The target is a GRAM domain-containing protein from Bacteroidota, with the sequence: MKIELQPNETKIDTWTILYIPPGGGKYNGKLTITNKRLLYDAKLDVSAKGLLSEALFIKWGSEGFLEINKADIKDVQVEKSFLAKKAVITLKDDSKHIFNYGALNVDKVAEAIRSN

The starting design is a 72-residue minibinder: ESVGSIAIKLMNAAEAARTVDDYARVARRFSRLLRRRIKRGGLTDFDNDVITQIRNMLSEFNKYVARERAAQ

Predicted starting complex, target first:
Amino acid sequence: MKIELQPNETKIDTWTILYIPPGGGKYNGKLTITNKRLLYDAKLDVSAKGLLSEALFIKWGSEGFLEINKADIKDVQVEKSFLAKKAVITLKDDSKHIFNYGALNVDKVAEAIRSN
Amino acid sequence: ESVGSIAIKLMNAAEAARTVDDYARVARRFSRLLRRRIKRGGLTDFDNDVITQIRNMLSEFNKYVARERAAQ
């Protein structure tokens, strides 16, 4: 899958990470962070498709990406429990977007989100 | 069962676990599930990335259990 970068946009890194959107649900996918945006490519589980059709009707962008502009981010918090390391992003509209890296170190993800 | 479904179930089971024995049971159950899924084949590159995450999480479970049992 191809990400089209904007002028003066540089890719920082990509992680395979769990995503919890403001409406709930849990998705596996790839988070790409640039100096300008977060782009999330949710890889939907085909075996769950028939049971979760209502939950899978979340609209994705035309390229199949969720896009968060860094300019829309109000706050980035790292929540660490023993087995759940999370980057919790609050947007200016107060919606919360959670990237759960499980037991793995989420600090580099949070650093990439905060950087410009 | 898909690798992605296994990962989500593992995270949910980890959140519900309370005792050292709970974590040990979760680690054994999900190690078996993952091993059986891998043996079946048909894994994508994305599946392999998720498998790496599951393995790292199971490793942390096993380290925690070993540490707690040694302290008893």

The site spans target strands, which carry T16, L18, N28 and K30, and nearby loops, which supply K26, K43 and the nonpolar pairs F82/L83 and A103/L104. Of the binder's three helices, helix 1 lies against target L18, K26 and N28, helix 2 reaches target L83, and helix 3 runs from target K30 and T16 past L104 to F82. None of these binders has been made or assayed; all structures and binding effects are predictions. Each mutant is built from and compared with the template, the best design up to that point.

## I8Q

The predicted outcome of I8Q is a large loss of binding. In helix 1, I8 rests against target L18, K26 and N28, whereas the glutamine mutant cannot be placed reliably on the target. A polar amide is probably a poor substitute for hydrocarbon beside a leucine and the stem of a lysine. I8 stays.

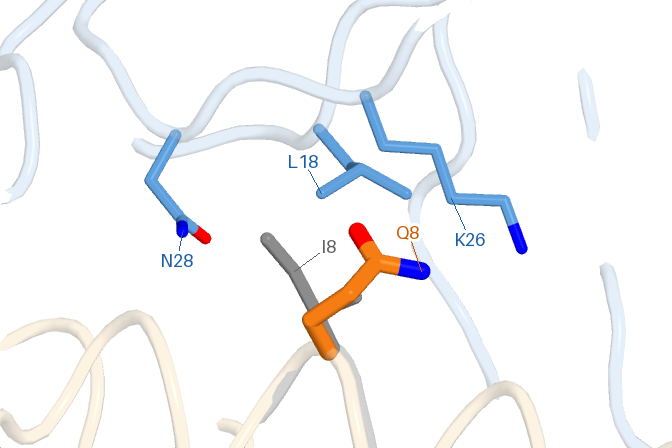
The I8Q mutant is laid onto the template's pose, with the old side chain gray, the new one orange and target L18, K26 and N28 blue. The close-ups each come from a single predicted structure, whose polar contacts are dashed; only those that persist from model to model count as bonds in the text.

## G4N

Set against the template, the G4N mutant is a stronger predicted binder. Glycine in helix 1 offers target N28 only a backbone hydrogen bond. Asparagine lies against that residue and hydrogen-bonds to both its side chain and its backbone, which plausibly outweighs the loss of a bond between binder S2 and target D45. This mutant becomes the template.

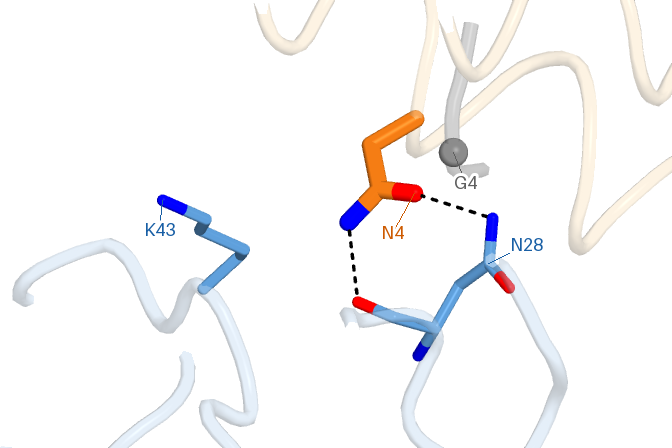
G4N is shown with target N28 and K43.

## Q53F

The Q53F mutation decreases the binder's computed affinity. In helix 3, Q53 hydrogen-bonds to target N28 and the backbone of target T16; phenylalanine instead touches target L18, Y101 and L104. The new nonpolar contact apparently fails to repay the lost hydrogen bonds, and Q53 is retained.

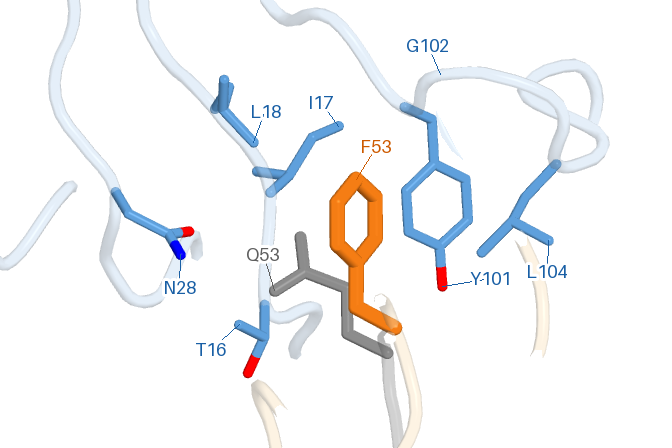
Q53F is shown among target T16, L18, N28, Y101 and L104.

## N56A

In silico, the affinity of the N56A mutant improves greatly over the template. The helix 3 asparagine touches target L104, while alanine sits against both A103 and L104. A methyl group probably fits this nonpolar loop without burying an amide, and alanine also favors helix formation. The template now carries G4N+N56A.

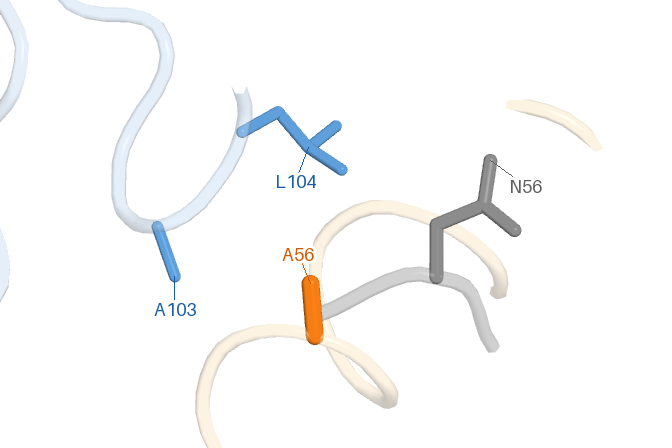
N56A is shown beside target A103 and L104.

## F61Y

With F61Y, predicted binding weakens. F61 in helix 3 contacts target L83, and tyrosine extends that contact to F82, while binder T52 parts from target L104. Placing a hydroxyl by two hydrophobic side chains may cost more than the extra contact returns. F61 is kept.

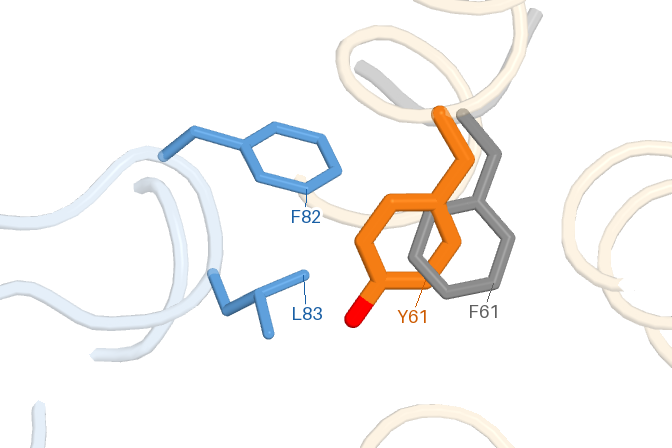
F61Y is shown with target F82 and L83.

## F46Y

The modelled outcome of F46Y is no real change in binding. Either ring, projecting from helix 3, covers target T16, G29, K30 and K43. Tyrosine adds a hydrogen bond to the target G29 backbone but gives up contact with N28, and the two changes may cancel. The template keeps F46.

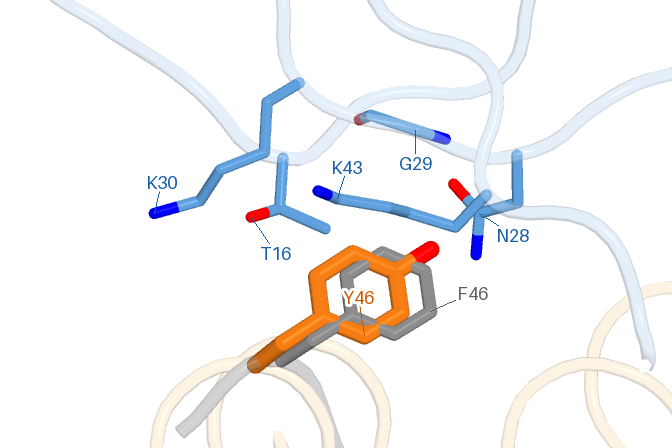
F46Y is shown against target T16, N28, G29, K30 and K43.

## N4R

Compared with the template, the N4R mutant is predicted to be a far weaker binder. Arginine reaches target K43 and bonds to its backbone, but holds target N28 through a main-chain hydrogen bond in place of asparagine's side-chain one. Binder Q53 also loses its bond to N28. A long cation beside a lysine seems to suit this spot much less than a short amide, and N4 remains.

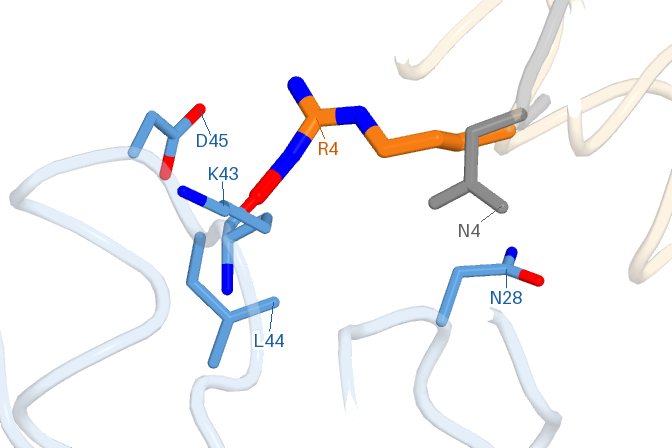
N4R is shown with target N28, K43, L44 and D45.

## T52E

Within helix 3, the T52E mutation lowers predicted affinity. Threonine and glutamate both lean on target L104, so the local contacts do not explain the result, although a charge next to leucine could be unfavorable. T52 stays.

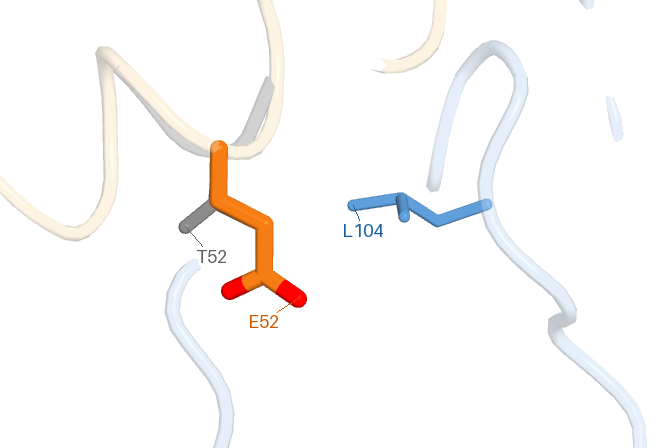
T52E is shown beside target L104, with the template laid onto the mutant's pose.

## A14I

The computed affinity of the A14I mutant declines relative to the template. A14 in helix 1 only grazes target L83, whereas isoleucine meets it fully. Elsewhere, binder N4 loses packing against target N28, and binder T52 against target L104, suggesting that the added bulk disturbs the wider fit. A14 is retained.

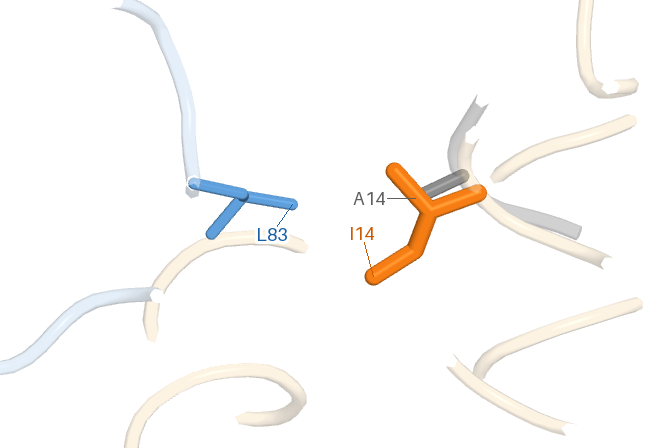
A14I is shown next to target L83.

## V50Q

With V50Q, modelled binding weakens. V50 in helix 3 just brushes target T16 and N28, and glutamine makes similarly faint contact with N28 and L44. The binder shifts, bringing its N4 and F46 against target L44 and breaking the hydrogen bond from N4 to target N28. The polar side chain seems to unsettle the interface without finding a partner, and the template is unchanged.

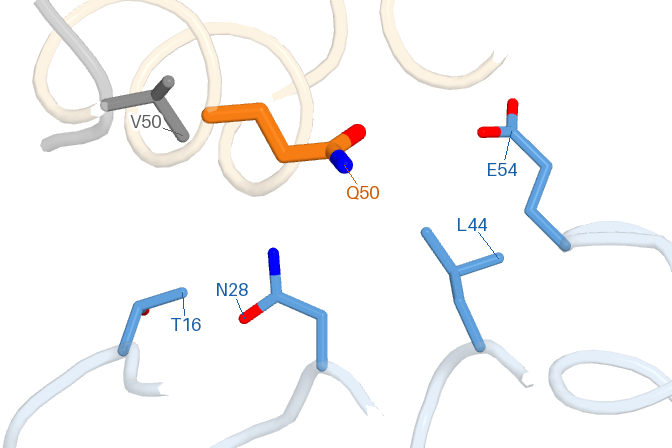
V50Q is shown with target T16, N28, L44 and E54.

## A56V

The expected outcome of A56V is a loss of binding. Valine touches target A103 and L104 as alanine does, but binder N4, M11 and T52 lose packing against target N28, K26 and L104, respectively. The branched side chain may hold helix 3 away from the loop. A56 is kept.

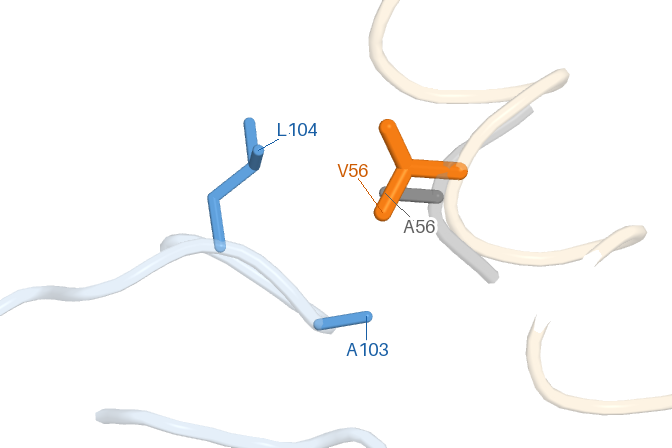
A56V is shown against target A103 and L104.

## D49K

The D49K mutant is a far weaker predicted binder than the template. D49 in helix 3 hydrogen-bonds to target T16 and forms a salt bridge with target K30. No trustworthy bound arrangement emerges for the mutant, presumably because lysine turns the attraction to K30 into repulsion. D49 remains.

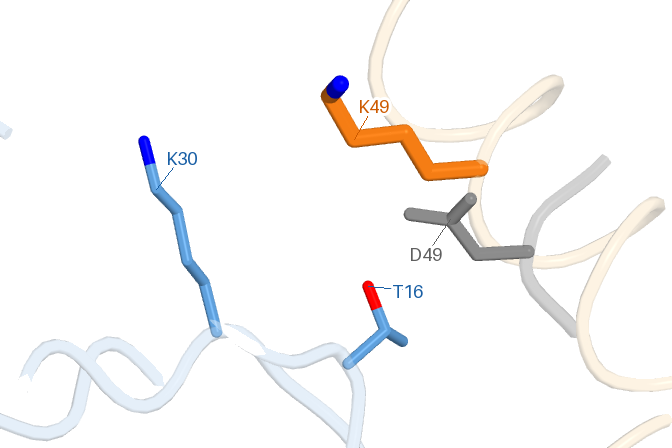
D49K is shown with target T16 and K30.

## V50L

The V50L mutation increases the binder's predicted affinity. Leucine, one carbon larger, settles onto target T16 and N28, which valine scarcely reaches. Nearby, binder Q53 trades its hydrogen bond to target N28 for contact with target Y101 and L104. Given the glutamine result, extra reach appears useful here when it is nonpolar. The template becomes G4N+V50L+N56A.

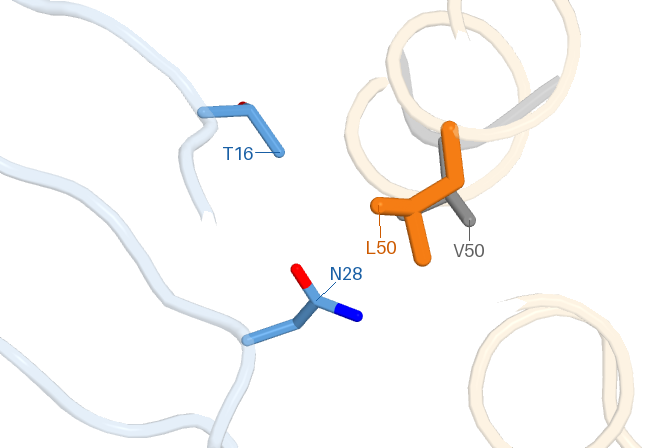
V50L is shown beside target T16 and N28.

## L50H

In silico, the affinity of the L50H mutant falls far below that of the template. Leucine's contact with target T16 and N28 gives way to a complex too uncertain to interpret. A rigid, polar ring probably fits poorly where an aliphatic side chain lies comfortably. L50 stays.

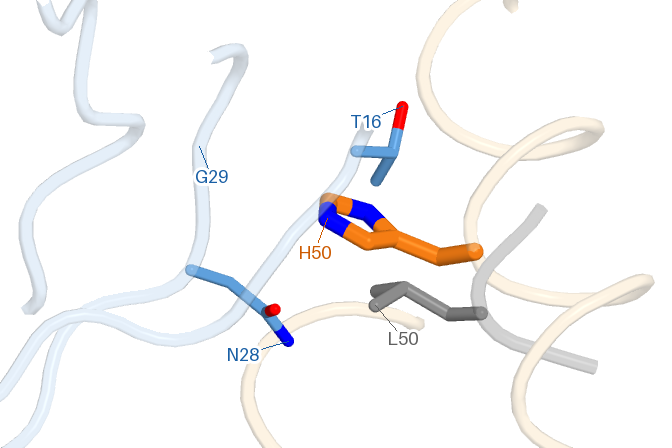
L50H is shown with target T16, N28 and G29.

## M11Y

With M11Y, predicted binding holds steady. Tyrosine preserves the helix 1 methionine's contacts with target L18 and K26 and adds G102, while binder E60 replaces Y23 against target L83. The position seems to accommodate a ring without profiting from it, and M11 is retained.

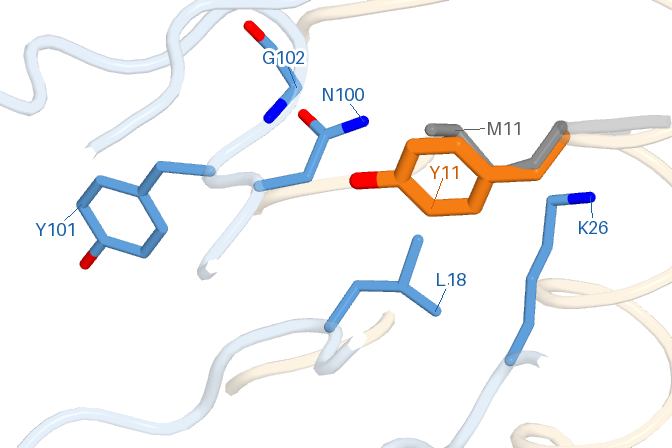
M11Y is shown among target L18, K26, N100, Y101 and G102.

## A56I

The computed outcome of A56I is a large loss of binding. In the current template A56 rests on target L104, but the isoleucine mutant has no dependable placement. Together with asparagine and valine, this suggests that little more than a methyl group fits well against the loop. A56 remains.

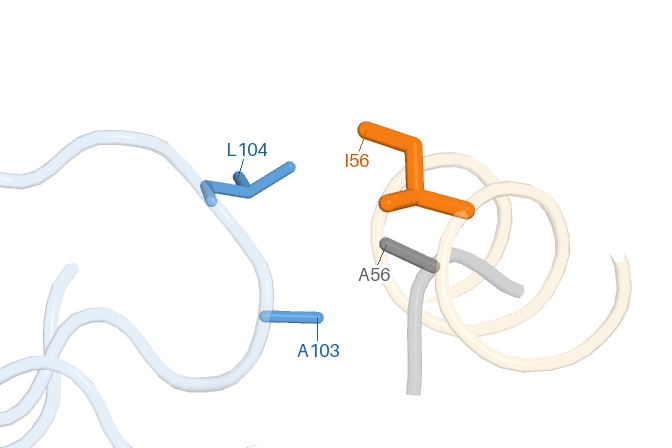
A56I is shown with target A103 and L104.

## The resulting design and its interface

The best design overall is G4N+V50L+N56A, which has a confidently modelled interface and is predicted to bind far better than the start: ESVNSIAIKLMNAAEAARTVDDYARVARRFSRLLRRRIKRGGLTDFDNDLITQIRAMLSEFNKYVARERAAQ

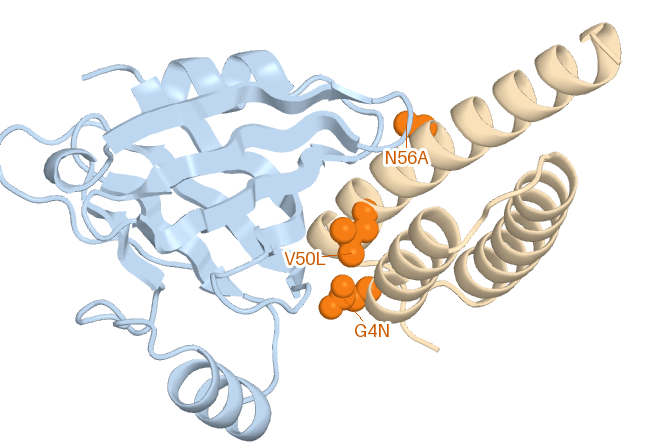
The final complex is shown with the target pale blue, the binder pale orange and the side chains that differ from the start as orange spheres.

The predictions favor a binder whose helix 3 carries most of the interface. Against the target strands, they prefer an aromatic ring at binder position 46, aspartate at 49 for target T16 and K30, leucine at 50 to reach target T16 and N28, and glutamine at 53 to bond with the T16 backbone. Against the loops, they prefer alanine at 56 beside target L104 and phenylalanine at 61 on target L83. Binder Y23 and Y64 also cover the F82/L83 loop, though neither is varied here.

In helix 1, the favored residues are asparagine at 4, bonding to target N28, and isoleucine at 8, with methionine or tyrosine serving about equally at 11. Binder N12 and E15, also unvaried, make polar contacts with target K26.

The predictions disfavor positive charge at binder positions 4 and 49, near the target's lysines, and polar replacements at 8 and 50. They also argue against glutamate at 52, phenylalanine at 53, a hydroxyl on the ring at 61, and added bulk at 14 or 56.